User: I'm looking at a 92-residue minibinder against the HPA2-like histone acetyltransferase from Collimonas, and I want to learn what makes it better or worse. These are the chains.
Target sequence: MQALEFRSATTADLPFLIALRHATMSEHLARVNAARDEASQLARVLAQFEHARIVAIGGQDAGLLKAYREQDRWYIAQIQIAPQFQGQGLGRAIIENVLEQAAREQLPTALKVLTGNPARRLYEALGFKEISQEDAEHLMVCWPGQRGK
Starting design: SQEVADAVVPAMIAALKEMQRLEERLEREGPDPEVEEKLAKLEEAFEIGYRVLMAYFRGEESDEVEEFFEELREAMGFESVEELKEYARRSR
How does the starting design sit on the target?

Reply: Every structure and every binding effect discussed here is a computed prediction; none has been measured. In the model, two binder helices lie against a mostly greasy surface of the target, made by T11, L14 and P15 at one end and by A39, L42, A43, L46 and F49 along the middle.

From the binder's first helix, V9 touches target T11, I13 reaches target L46 and F49, and L16 rests on target A43 and L46. K17 forms a salt bridge with target E50. From the second helix, F46 covers target A39, L42, A43 and L46, Y50 lies on target E38, A39 and L42, and F57 meets target L14 and P15. One awkward spot is binder E47, which sits near target D37, another negative charge. This design is the first reference.

User: Take Q to E at position 20, in the first helix. Relative to the reference, is that mutant a tighter or a looser binder?

Reply: Neither; predicted affinity matches the reference, which stays as it is. Q20 has no steady target contact, and E20 only grazes target A47. A negative charge beside a small, nonpolar alanine probably has little to work with.

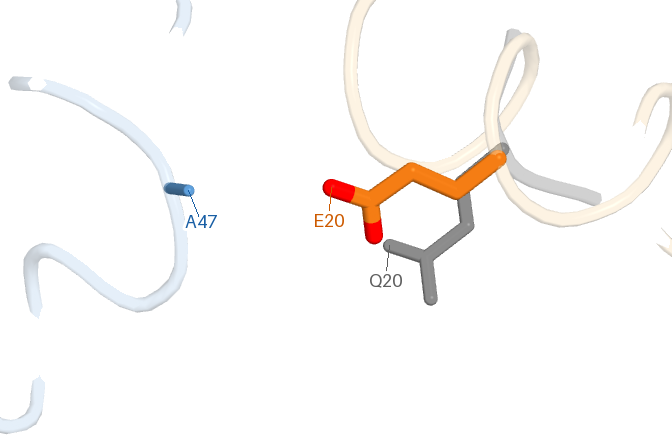
Q20E, with the old side chain gray, the new one orange and the target's A47 blue. In every panel, a dashed line is a polar contact in that particular model; a bond that most other predictions lack is treated as absent in the text.

User: What's the verdict on P to D at position 10, also in the first helix?

Reply: Favourable: predicted binding improves, and this mutant becomes the reference. Neither P10 nor D10 holds a steady contact with the target, so any benefit is indirect. The visible change is one turn earlier, where binder D6 gains a hydrogen bond to target T11. Proline fits poorly inside a helix, so replacing it may let this stretch settle better.

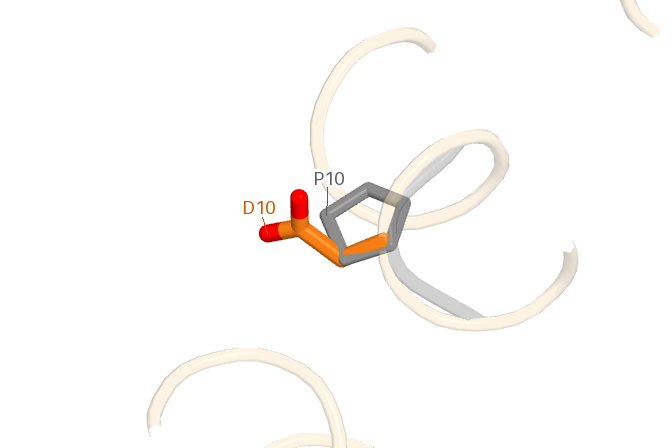
P10D, with the old side chain gray and the new one orange; no target residue is close enough to be drawn.

User: Next, a double mutant: V to L at position 9 in the first helix, and E to Y at position 47 in the second. Any binding benefit?

Reply: None. The pair is a large predicted liability, so the P10D design remains the reference. The contacts don't explain it. V9 touches only target T11, while L9 also reaches target L14, L46 and F49. E47 sits by the like-charged target D37, while Y47 lies on target R36 and A39. More contact and less charge repulsion look good on paper, yet the prediction drops sharply, and the two mutations can't be separated here.

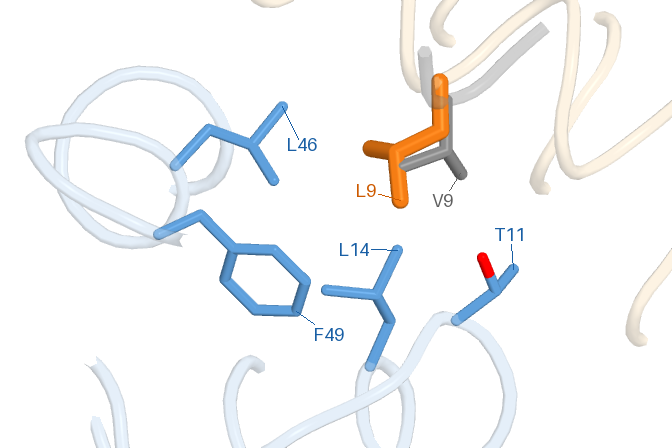
V9L, with the target's T11, L14, L46 and F49.

User: Is the reference improved by L to V at position 16, on the first helix?

Reply: It appears so: stronger binding is predicted, and V16 is carried forward in the new reference. L16 rests on target A43 and L46; V16 keeps both and adds target A47. Nearby, binder F46 also picks up target L42. The smaller side chain probably suits a surface lined with alanines.

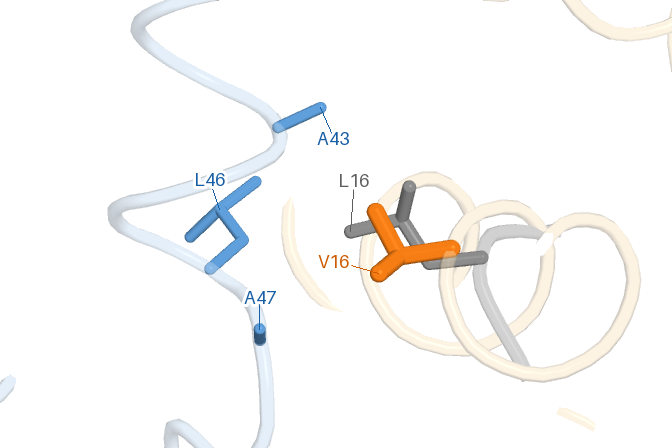
L16V, with the target's A43, L46 and A47.

User: Now F to W at position 57, in the second helix. Tighter or looser than the reference?

Reply: Looser, by prediction, so the reference keeps F57. The phenylalanine packs against target T11, L14 and P15. The tryptophan holds L14 and P15 and reaches target I18, but gives up T11. It is still aromatic and greasy, so its extra bulk is the likelier problem.

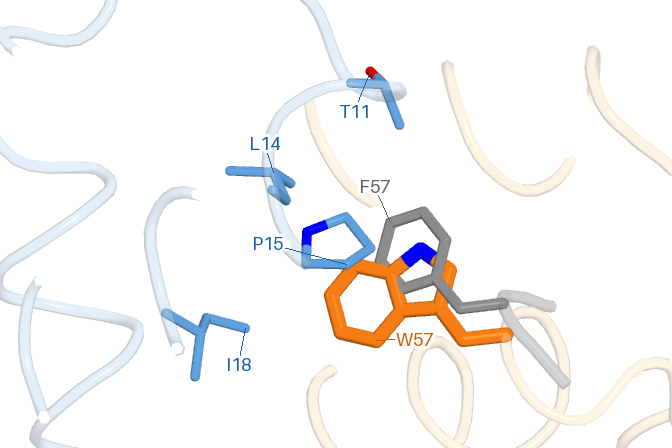
F57W, with the target's T11, L14, P15 and I18.

User: What's the verdict on D to N at position 6 together with K to R at position 17, both in the first helix?

Reply: Neutral. Predicted binding is about unchanged, and the reference stands. N6 keeps the hydrogen bond that D6 makes to target T11, and R17 keeps K17's salt bridge to target E50. Binder Q20 also gains a hydrogen bond to target Q48, with no visible payoff. Both replacements preserve the key polar contacts, which probably explains the tie.

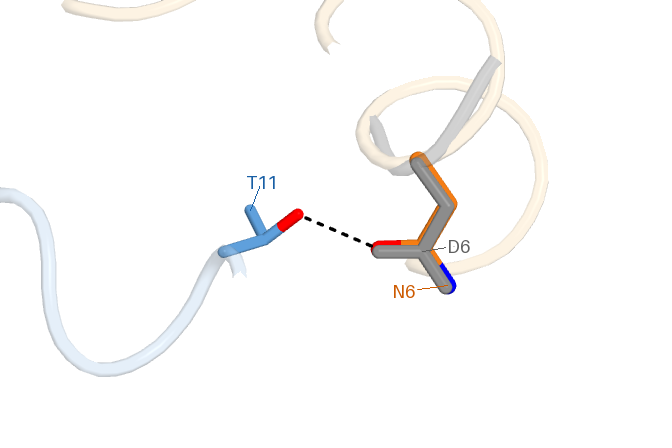
D6N, with the target's T11.

User: Any binding benefit from M to L at position 12 combined with Q to E at position 20, again in the first helix?

Reply: Yes, a predicted benefit, and both mutations enter the reference. L12 lies on target L46 just as M12 does. E20 brushes target A47 and Q48, where Q20 only brushes A47. Further along, binder M54 gains contact with target I18. Q20E alone is neutral in the starting design, but that is a different background, and M12L is never tested alone. The credit therefore stays with the pair, and the contacts offer no firm reason.

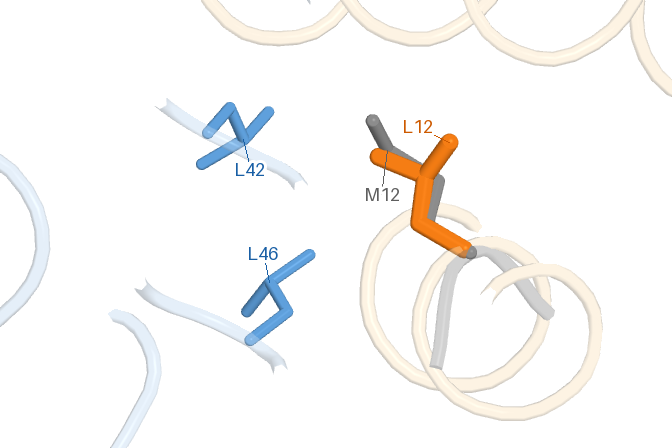
M12L, with the target's L42 and L46.

User: Is the reference improved by K to Q at position 17 plus R to W at position 92, in the loop at the end of the chain?

Reply: It appears not; the prediction is about level, and the reference is kept. Q17 has no charge, so the salt bridge to target E50 shrinks to a light touch. W92 keeps R92's contact with target F49 and adds E50. The large aromatic ring may offset the lost charge pairing, but the two mutations arrive together, so that remains a guess.

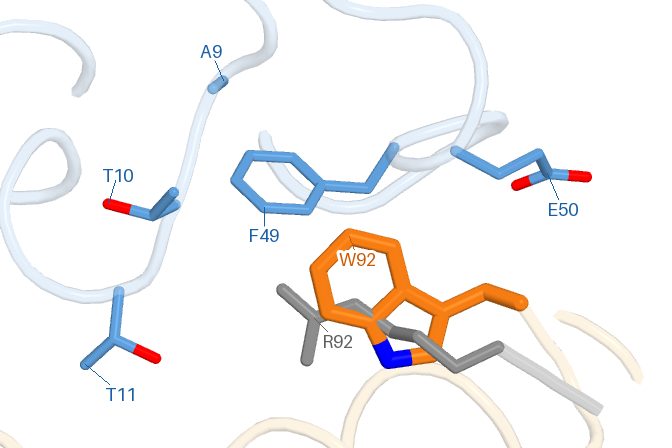
R92W, with the target's A9, T10, T11, F49 and E50.

User: What about L to S at position 12? Tighter or looser than the reference?

Reply: Neither; computed affinity is about the same, and L12 stays in the reference. L12 packs against target L46, while the small, polar S12 hardly reaches it. Binder V9 also loses target L14. A penalty would be no surprise, but none is predicted, so the L46 contact from this position may matter little by itself.

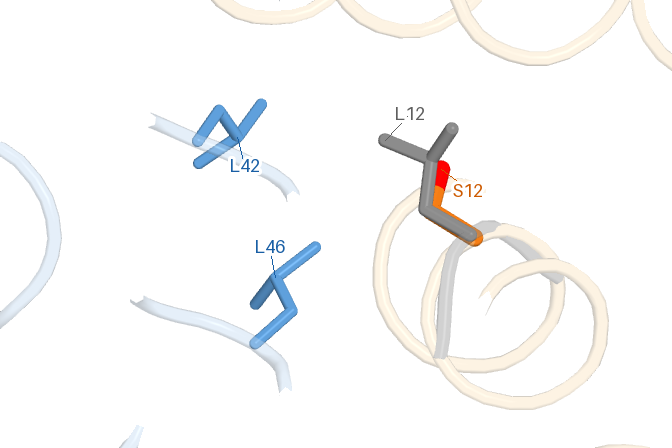
L12S, with the target's L42 and L46.

User: And the verdict on L to V at the same position, 12?

Reply: Unfavourable, with much weaker binding predicted, so the reference is unchanged. L12 rests on target L46, but for V12 the model finds no placement it can trust. That leaves no reliable contacts to reason from. Valine is closer to leucine than serine is, yet serine is tolerated, so loss of greasy contact can't be the whole story.

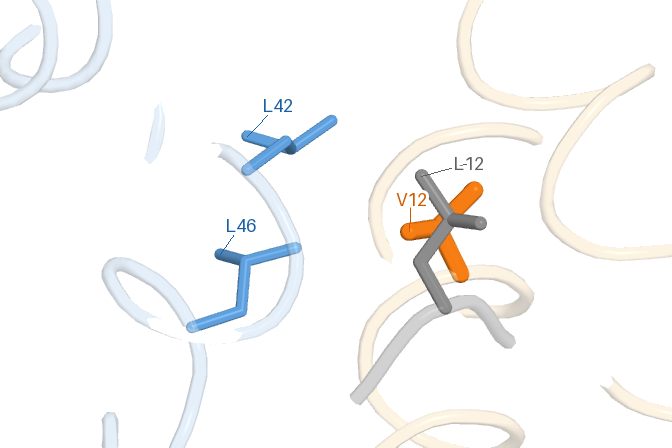
L12V, with the target's L42 and L46.

User: Any binding benefit from F to L at position 46, in the second helix?

Reply: None. It's a predicted liability, and the reference keeps F46. The phenylalanine spreads over target A39, L42, A43 and L46; L46 of the binder makes only light contact with target A39 and A43. Binder M54 also loses target I18. Leucine is greasy too, so the missing size and flat ring are the probable cost.

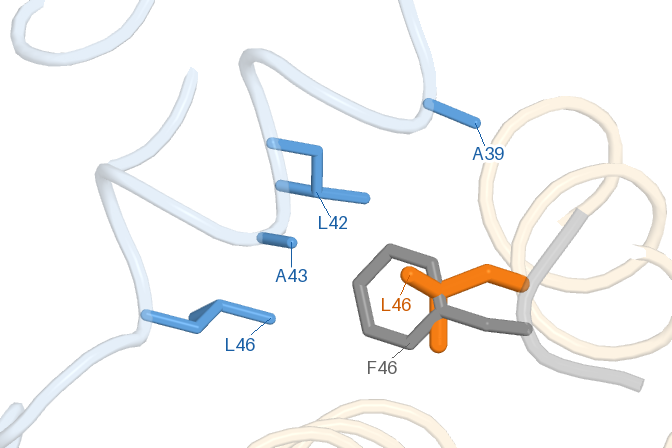
F46L, with the target's A39, L42, A43 and L46.

User: Is the reference improved by F to D at position 46 instead?

Reply: It appears not; predicted binding worsens, and F46 is retained. D46 merely grazes target A39 and A43, losing the broad cover over L42 and L46. Binder V9 lets go of target L14, and M54 of target I18. A small, charged side chain is likely a poor partner for this nonpolar patch.

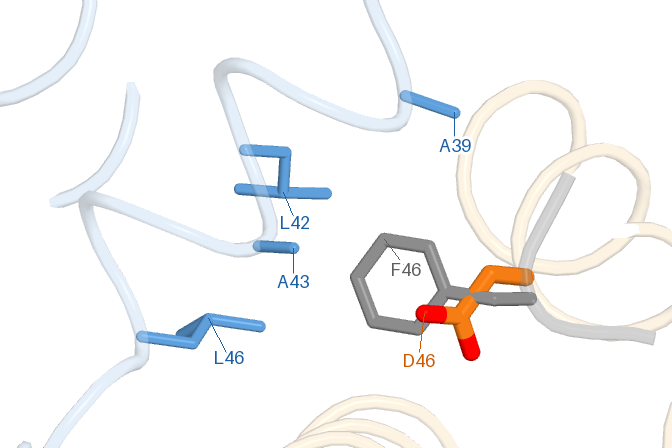
F46D, with the target's A39, L42, A43 and L46.

User: Back to position 57: is F to V there a tighter or a looser binder than the reference?

Reply: Much looser, by prediction, and the reference stays put. F57 touches target T11, L14 and P15, whereas V57 keeps only P15. Valine is probably too small to fill the space the phenylalanine occupies.

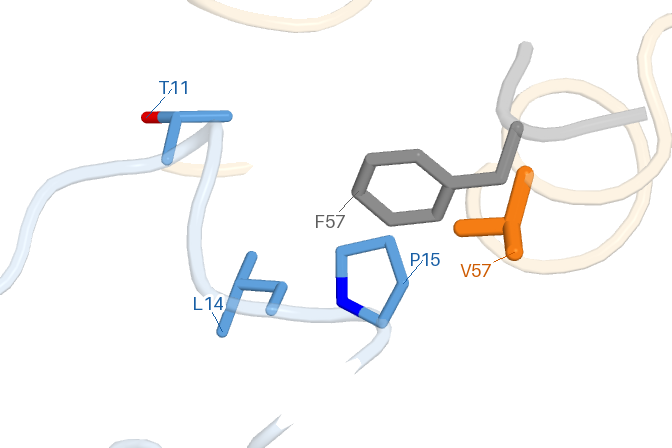
F57V, with the target's T11, L14 and P15.

User: What's the verdict on K to Y at position 17?

Reply: Neutral. Predicted binding is about the same, and the reference keeps K17. The salt bridge to target E50 goes, but Y17 both hydrogen-bonds to E50 and lies against it. One kind of polar contact seems to stand in for another.

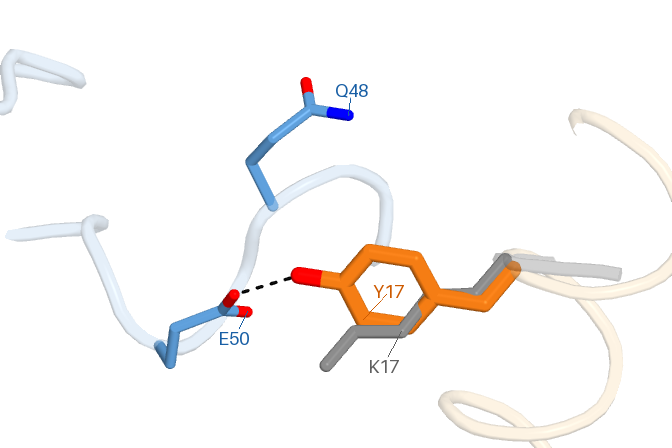
K17Y, with the target's Q48 and E50.

User: Any binding benefit from I to F at position 13, in the first helix?

Reply: None. It's a large predicted liability, so I13 remains in the reference. F13 holds target L46 and F49 and adds T11, and binder Y50 gains a hydrogen bond to target E38. Its neighbours pay, though: D6 loses its hydrogen bond to target T11, V9 loses L14, and L12 loses L46. The larger side chain probably crowds the first helix out of its place.

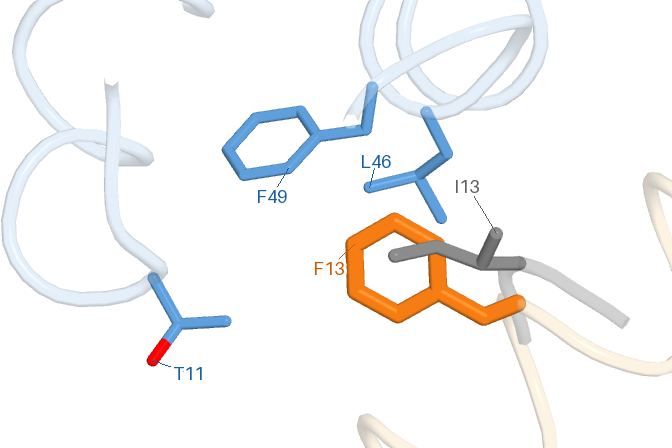
I13F, with the target's T11, L46 and F49.

User: Is the reference improved by Y to F at position 50, in the second helix?

Reply: It appears not; nothing much changes in the prediction, and the reference stands. F50 covers the same target residues as Y50: E38, A39 and L42. Binder R92 loses its contact with target F49, without visible cost. The ring seems to do the work here, with the tyrosine's hydroxyl adding little.

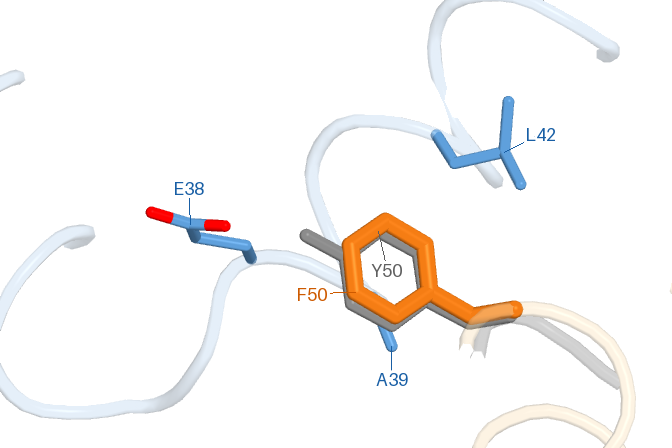
Y50F, with the target's E38, A39 and L42.

User: So which design comes out on top?

Reply: The reference with P10D, L16V, M12L and Q20E. It is predicted to bind far better than the starting design, and the model places its interface with confidence.
Final design: SQEVADAVVDALIAAVKEMERLEERLEREGPDPEVEEKLAKLEEAFEIGYRVLMAYFRGEESDEVEEFFEELREAMGFESVEELKEYARRSR

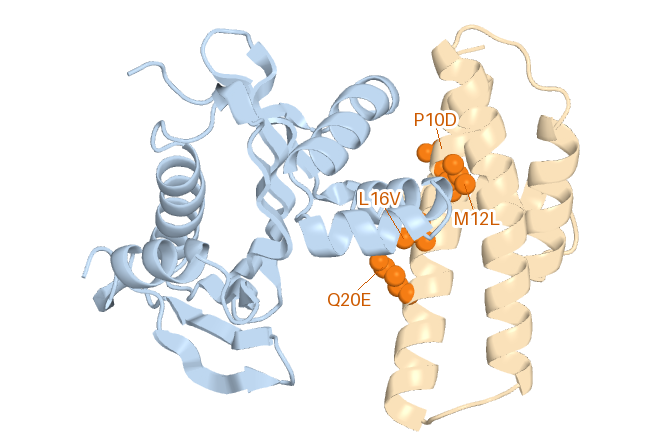
The whole final complex, target pale blue and binder pale orange, with the side chains that differ from the start as orange spheres.

User: What does this target want from a binder, then?

Reply: The predictions favor a greasy two-helix face with well-fitted side chains. Position 46 calls for phenylalanine over target A39, L42, A43 and L46, since both leucine and aspartate weaken it. Position 57 also favors phenylalanine, against target T11, L14 and P15; tryptophan is worse and valine much worse. Position 13 favors isoleucine over the bulkier phenylalanine, and position 16 favors valine over leucine beside the target's alanines. At position 50 an aromatic ring is enough, with or without the hydroxyl.

The polar rim is more forgiving. Position 17, facing target E50, accepts lysine, arginine or tyrosine, and glutamine when W92 comes with it. Position 6 accepts aspartate or asparagine, each bonded to target T11, though N6 is only seen alongside R17. Position 10 favors aspartate over proline even without touching the target.

Some points stay open. Position 12 tolerates leucine or serine but not valine, for no clear reason. The gain from M12L with Q20E belongs to the pair, and so does the loss from V9L with E47Y.

What the predictions advise against is shrinking or charging the central phenylalanines' patch, forcing extra bulk into positions 13 and 57, and trusting a longer list of contacts by itself: V9L with E47Y and I13F both gain contacts and still fall far behind.